# A nanobody against limonene-1,2-epoxide hydrolase

A phenylalanine in a helix near the C-terminus marks this site on limonene-1,2-epoxide hydrolase from Pseudomonadota. It belongs to a hydrophobic patch bordered by a glycine-rich helix end and an arginine-bearing strand. All structures and statements about binding here come from computation, not experiment.

Target sequence: MTNIPAVRAFCEAWTSRDAEKIAALMTEDCFYHNVPMEPVVGRPAITQFIRGFLGDAQTVDFEILSIAEAEDGTVLTERVDHFDYGGRRVALPVMGSFKLKDGLVARWLDYFDMAPFAGAAAE

Starting nanobody (VHH) sequence: QVQLQESGGGLVQAGGSLRVSCAASGRGFGGYTMAWFRQAPGKEREFLAAMNIFGGSEYGDSVRGRFTISRDYAKNSVDLQLDGLRPEDTAVYYCAASRNLRLSTDESEYDYWGQGTQVTVSS

In silico complex, binder last:
């Protein structure tokens, strides 16, 4: 039994931009950590985080480039996460780590580089 | 479109602390770079701090180490913790949002502005 299909379905659920639908694929006590940020724990807080983060995004697409399952069932993803905020487009390279419990995401870490978004106005 | 409202201003003694908050209406401030500026009477508006959608931050030189910006997607808020306050910190504090996803210290890059909250530091 592999966890890869569950992680693919989880990433696909982001296309809906429905925070409750996404959070329903996570455990009640899920640990969600965008590593450059503070972690968010628990489905209620995570649902509100996802809703706020999505904001006015018109499309979201988590493009999986590579996916693998470790011996302990942890799923690792190499992705490009695409967001379209009214024509303002982001393509964010991300490495993700997913631990599952009973087919639900129980711990999700995303590692990414903040440098493309750092710096002063006007080059 | 986002609407911004500041709160938390008031009178504080020199050396004290204050927390100003910026609430965003609607779907939240996902997809926006958020910033704080201030303007004292007779002075130009001064950049204080900014935070991009992924948590990267910049600070103005005059406040680095004393002020801390934080962003809570679940509460749709961006806060500025003001520590070590001095009389020269007396100003109207403004929250701003930019559709530009890169950080900017330039006020002309910000599309949406709150009405401001007064911070007064007595000696």
């Amino acid at each position: 039994m592999t966890n890869i299909p569950a992680v693919r379905a989880f990433c696909e659920a982001w296309t809906s931009r429905d925070a409750e639908k996404i959070a329903a694929l996570m455990t009640e006590d899920c640990f969600y950590h965008n590593v450059p940020m503070e972690p968010v724990v628990g489905r209620p807080a995570i649902t509100q985080f996802i809703r706020g983060f999505l904001g006015d995004a018109q499309t979201v697409d988590f493009e999986i480039l590579s996916i693998a399952e470790a011996e302990d069932g942890t799923v690792l993803t190499e992705r490009v996460d695409h967001f379209d905020y009214g024509g303002r487009r982001v393509a964010l390279p991300v490495m993700g780590s997913f631990k599952l419990k009973d087919g639900l995401v129980a711990r999700w870490l995303d590692y990414f580089d903040m440098a493309p978004f750092a710096g002063a106005a006007a080059e | 479109q986002v609407q911004l409202q500041e709160s938390g201003g008031g009178l504080v003694q020199a050396g004290g602390s204050l927390r100003v908050s910026c609430a965003a209406s609607g779907r939240g401030f996902g997809g926006y770079t958020m910033a704080w500026f201030r303007q004292a009477p007779g002075k130009e508006r001064e950049f204080l701090a900014a935070m991009n959608i992924f948590g990267g931050s910049e600070y103005g030189d005059s406040v680095r180490g004393r002020f801390t910006i934080s962003r809570d997607y679940a509460k749709n808020s961006v806060d500025l913790q003001l520590d070590g306050l001095r009389p020269e910190d007396t100003a109207v504090y403004y929250c701003a949002a930019s559709r530009n996803l890169r950080l900017s210290t330039d006020e002309s890059e910000y599309d949406y502005w709150g009405q401001g909250t007064q911070v007064t530091v007595s000696s």

Numbering is sequential along each chain, without an antibody scheme. Initially, binder CDR2 meets that phenylalanine, target F117, and its hydrophobic neighbors. CDR1 lies along target G52 to D56, while CDR3 reaches target R88 and P116 to A118. Every substitution is in the binder, and each design is built on and compared with the incumbent, the best so far.

## CDR1 and the aromatic patch

F29M, in CDR1, is predicted to bind better and becomes the incumbent. Both phenylalanine and methionine only graze target G52, but binder R27 gains a salt bridge with target D56. The flexible methionine may let the loop settle differently, an indirect benefit.

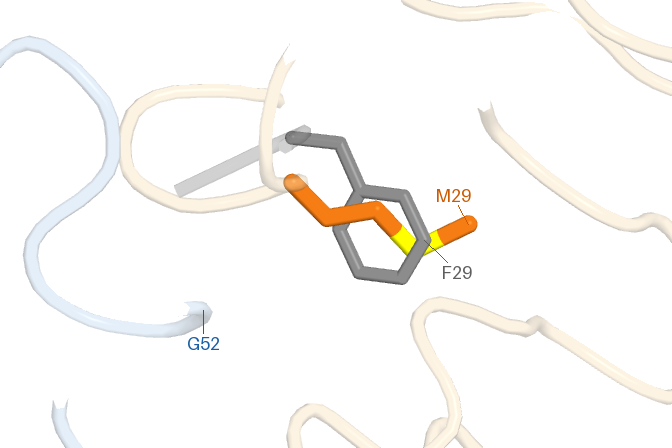
F29M beside target G52, with the old side chain gray, the new one orange and target residues blue. In every panel, a dashed line is a polar contact in that particular model; the text follows the consensus of the predictions, so the two can differ.

Y32H+N52Y+F54L is far inferior by the score and yields no reliable binding pose. In the incumbent, binder Y32 brushes target D56, N52 rests against target F117, and F54 sits among target F53, F83, V90, L92, F112 and F117. Leucine may underfill that pocket and tyrosine may crowd its rim, but the effects cannot be separated.

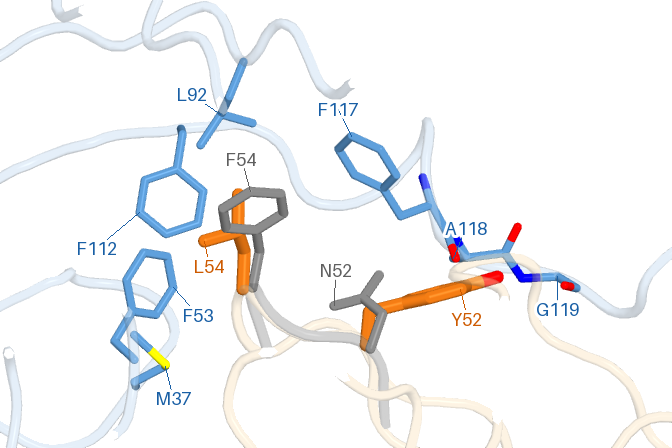
F54L and N52Y laid onto the earlier pose, near target F53, L92, F112 and F117.

With G30A+G31E, the modelled interface deteriorates sharply and the nanobody cannot be placed with confidence. Binder G30 normally forms a backbone hydrogen bond with target G52, and G31 lightly contacts target F53 and Y85. Glycines permit close approach and unusual backbone angles, which these replacements may prevent.

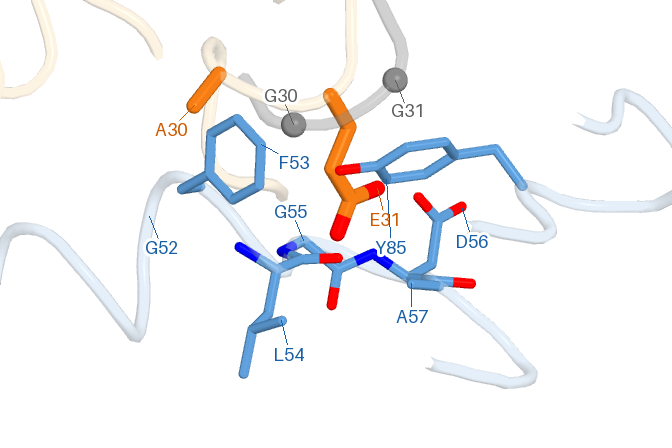
G30A and G31E laid onto the earlier pose, near target G52, F53 and Y85.

G30S+S104L is expected to hurt greatly, again leaving the pose uncertain. Binder S104, in CDR3, only skims target A120, so suspicion falls more on the loss of the hydrogen-bonded G30, although neither change is isolated.

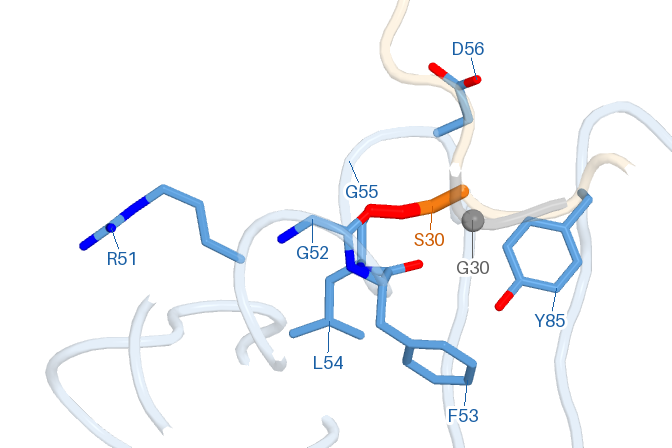
G30S near target G52, F53 and Y85.

G30V alone is predicted to be severely damaging. No dependable pose remains to replace the one in which binder G30 bonds to target G52. A branched side chain probably obstructs this close meeting of backbones.

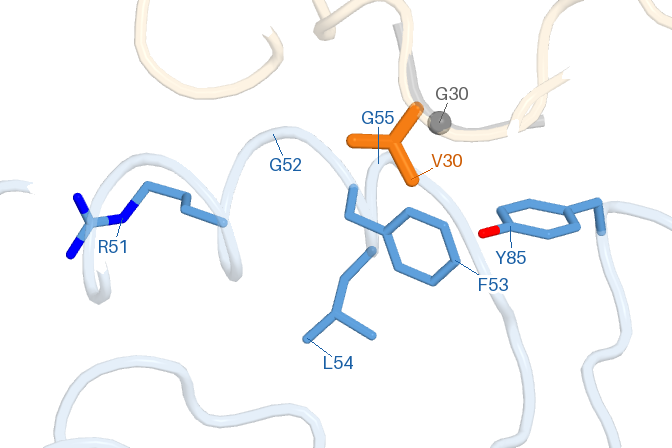
G30V laid onto the earlier pose, near target G52, F53 and Y85.

## CDR2 and the helix carrying target F117

G55E is predicted to bind far worse, with no convincing pose. Binder G55 lies in CDR2, in slight contact with target M37 and M114. Glutamate brings bulk and charge to these nonpolar neighbors and may also restrict the turn that presents binder F54.

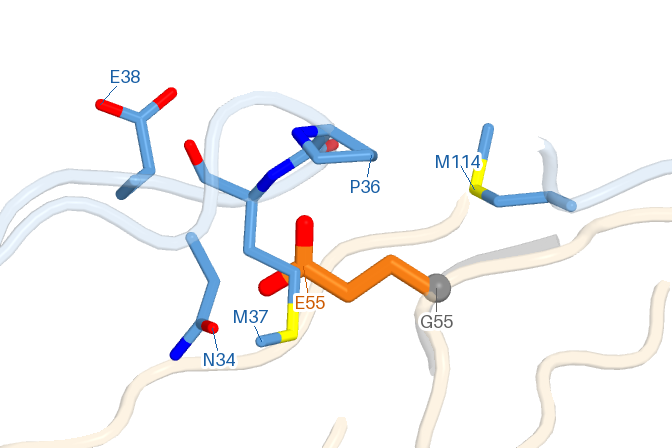
G55E laid onto the earlier pose, near target M37, E38 and M114.

N52A+G56V+Y110F is superior by the score, and all three substitutions are carried forward. Where binder G56 only grazed target M114, valine lies against M114, F117 and A118. Alanine at binder 52 largely gives up asparagine's contact with target F117, which binder I53 now engages. Position 110, in CDR3, has no persistent contact with either side chain. Added hydrophobic coverage is a plausible cause, though no single substitution can take the credit.

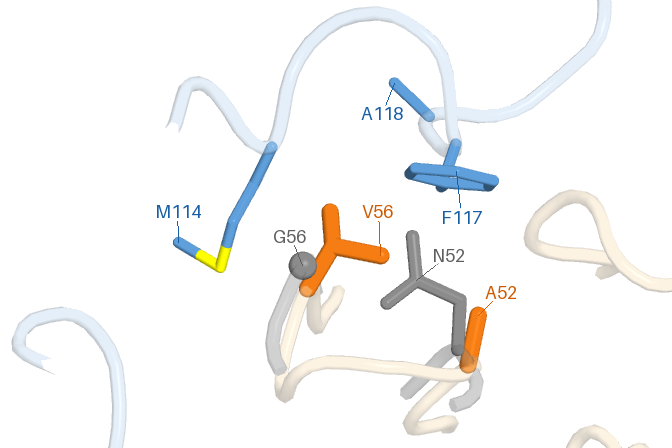
G56V and N52A beside target M114, F117 and A118.

The modelled interface deteriorates greatly with G28W+F54I. Tryptophan in CDR1 makes fuller contact with target G52 and G55 than glycine did, but binder R27 no longer rests against target D56. Isoleucine at binder 54 keeps target F53, F112 and F117 while losing F83, V90 and L92. This suggests that the shorter side chain cannot fill the pocket, although the tryptophan may share the blame.

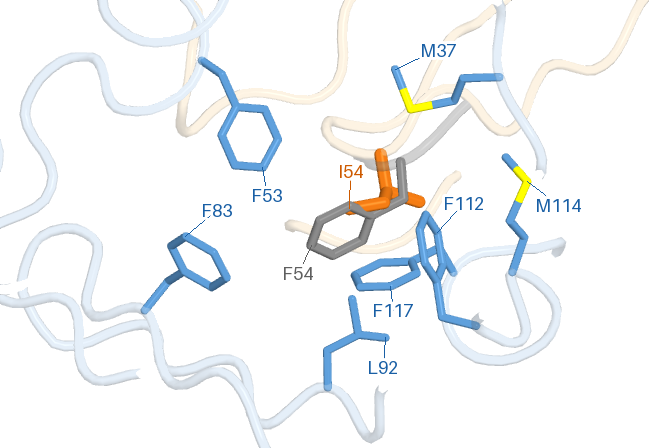
F54I among target F53, F83, L92, F112 and F117.

## The edge at target D56 and the neighboring loops

R27T+S104T is predicted to be advantageous and becomes the incumbent. Binder 27 trades its side-chain contact and salt bridge with target D56 for a hydrogen bond to that residue's backbone. Neither serine nor threonine at binder 104 holds a lasting contact. A short polar residue may suit this loop edge, where water can weaken charge pairs, but the two substitutions are not separated.

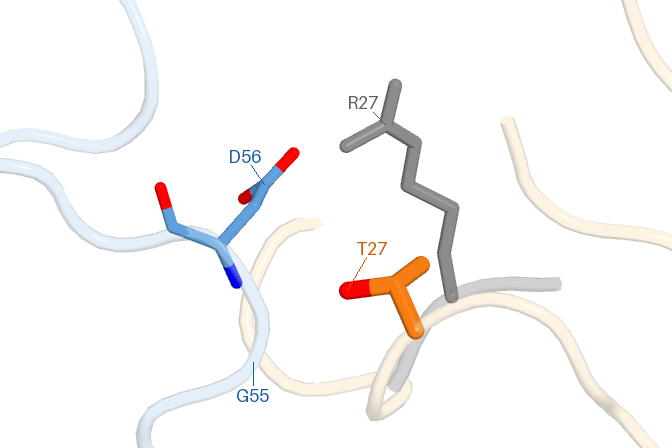
R27T beside target G55 and D56.

M29F+T33S+G55E is expected to hurt and is set aside. Binder M29 by now makes a backbone hydrogen bond with target G52, whereas phenylalanine only brushes it. Position 33 stays off the target. Glutamate exchanges glycine's light touch on target M114 for contact with M37, which binder F54 also reaches, while binder I53 loses target Y85. The new contacts apparently do not offset the losses.

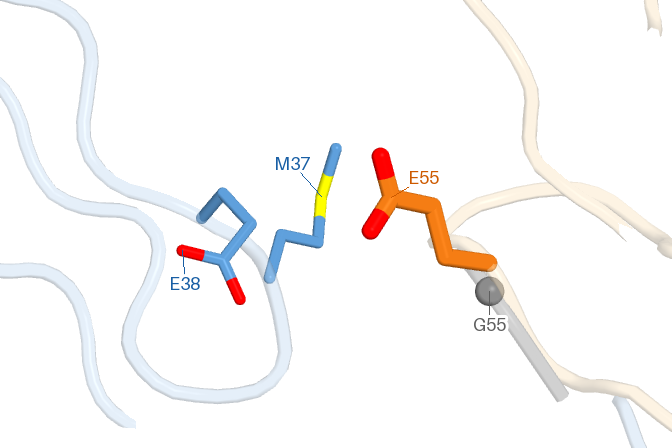
G55E beside target M37 and E38.

G30V+N100S is inferior by the score. Valine meets target F53 and Y85, but the backbone bonds from binder 29 and 30 to target G52 disappear, as does the one from binder R99 to target R88. Binder I53 also loses target F53. In CDR3, serine gives up asparagine's faint contact with target A121. Gains elsewhere, including binder Y32 against target R88, seem insufficient to pay for the lost hydrogen bonds.

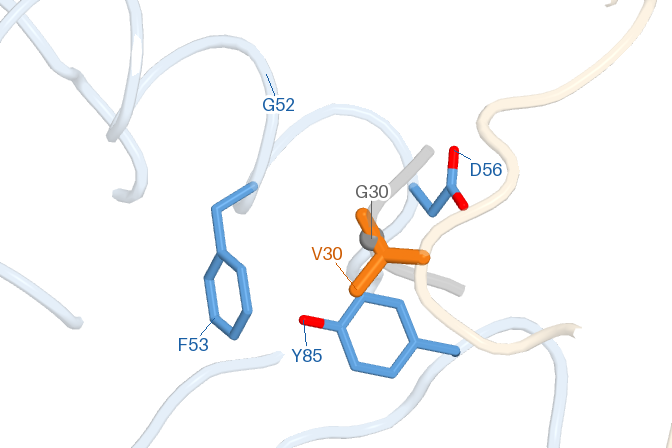
G30V among target G52, F53, D56 and Y85.

T27R+I53L is predicted to bind worse. Arginine restores the salt bridge with target D56 in place of threonine's hydrogen bond. Isoleucine at binder 53 spans target F53, Y85 and F117, but leucine retains only F53. Binder F54 also loses target V90, and binder R99 approaches the like-charged target R88. Poorer hydrophobic fit may contribute, alongside the reversion at 27.

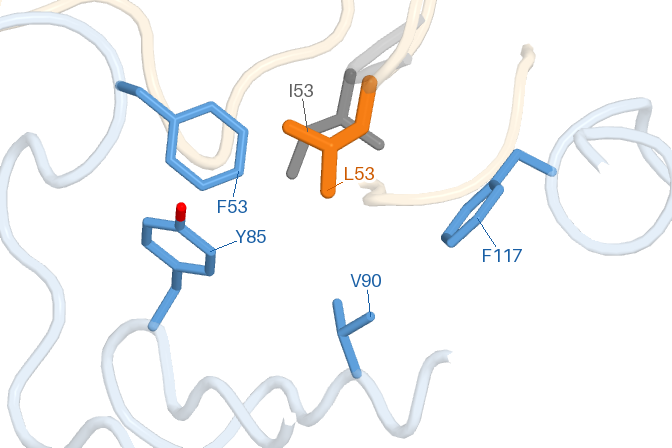
I53L near target F53, Y85, V90 and F117.

## CDR3 and the contacts around target Y85 and R88

Y32K+R102N is predicted to be tolerated, with about the same score, and the incumbent stays. Lysine at binder 32 skims target D56 just as tyrosine did. Asparagine at binder 102 keeps arginine's contact with target F117 but drops its hydrogen bond to the P116 backbone. Binder F54 gains target F83, while binder M29 loses its bond to target G52 and binder I53 loses target F53 and Y85. The contacts do not explain why these losses cost so little.

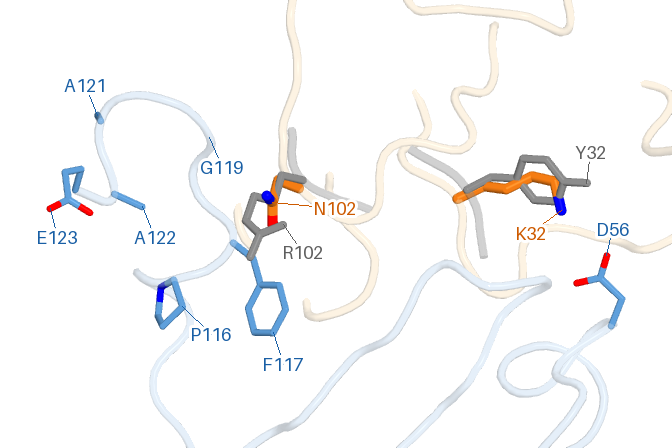
R102N and Y32K with target D56, P116 and F117.

T27R+G30V+S98R is predicted to be damaging. Arginine at binder 27 now hardly reaches target D56, and position 98, in CDR3, stays clear of the target before and after. Valine again contacts target F53 and Y85 at the expense of both backbone bonds to G52. Binder A74 and R99 also lose their packing against target Q48 and R88, respectively, suggesting a wider displacement.

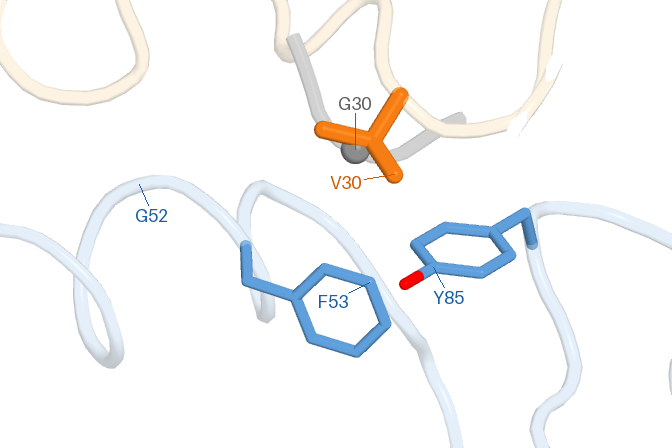
G30V beside target G52, F53 and Y85.

G30V by itself is inferior by the score, though less drastically than on the earlier incumbent. Valine touches target F53 and Y85, and binder Y32 gains target R88. Both backbone bonds to target G52 vanish, along with binder R99's bond to target R88 and binder I53's contact with target F53. Valine alone therefore reproduces the hydrogen-bond losses of G30V+N100S, probably by holding CDR1 away from the helix.

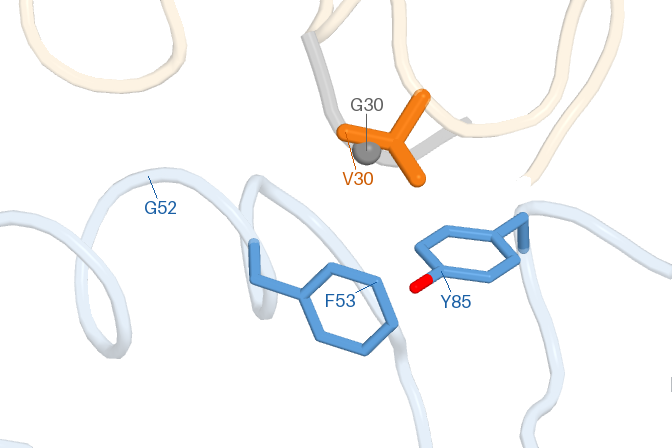
G30V as a single substitution, beside target G52, F53 and Y85.

N100S alone leaves predicted binding essentially unchanged and is not adopted. A marginal contact shifts from target A121 to R88, and binder R99 gains a salt bridge with target D56 without evident benefit. This peripheral position appears to accept either small polar residue.

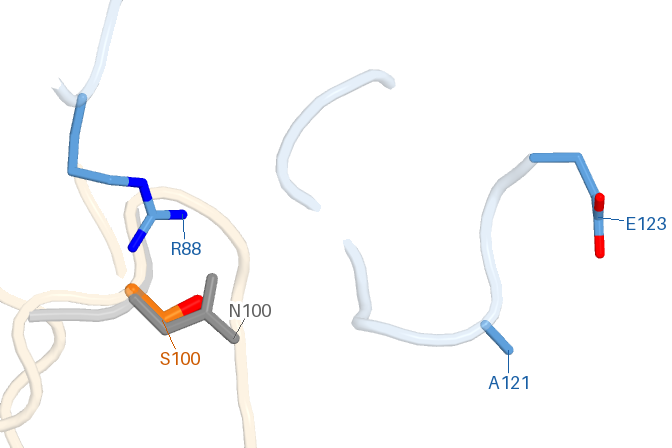
N100S near target R88, A121 and E123.

With I53F, the modelled interface deteriorates. The new binder phenylalanine keeps target F53 and Y85 and adds V90, but loses target F117. Leucine lost that contact too, suggesting that isoleucine's shape matters more here than hydrophobic bulk.

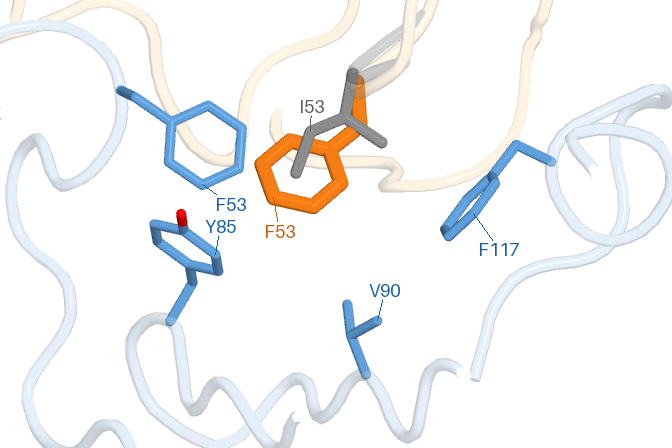
I53F among target F53, Y85, V90 and F117.

## The whole interface

The best design carries R27T+F29M+N52A+G56V+S104T+Y110F. It is far superior to the start by the score, and its interface is predicted with confidence.

Final sequence: QVQLQESGGGLVQAGGSLRVSCAASGTGMGGYTMAWFRQAPGKEREFLAAMAIFGVSEYGDSVRGRFTISRDYAKNSVDLQLDGLRPEDTAVYYCAASRNLRLTTDESEFDYWGQGTQVTVSS

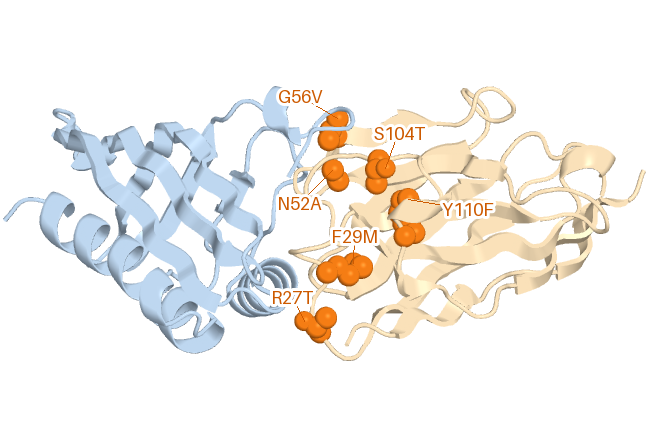
The final complex, with the target pale blue, the binder pale orange and side chains that differ from the start as orange spheres.

The predictions favor a closely fitted hydrophobic CDR2. Binder F54 fills the pocket of target F53, V90, L92, F112 and F117, binder I53 spans target F53, Y85 and F117, and binder V56 covers target F117 and A118. Framework Y73 and A74 lie against the target helix running from Q48 to F53, though neither is varied here.

Around this core, the predictions favor backbone hydrogen bonds: binder M29 and G30 to target G52, binder G31 and R99 to target R88, and binder L103 to target F117 and A120. Threonine at binder 27 suits the backbone of target D56, whereas salt bridges to that aspartate bring no consistent gain. Binder 32, 100 and 102 appear more permissive.

The changes to avoid, by these predictions, are any side chain at binder 30, glutamate at 55, and leucine or phenylalanine at 53. Smaller aliphatic residues at 54 also look unfavorable, although they are tested only in combination.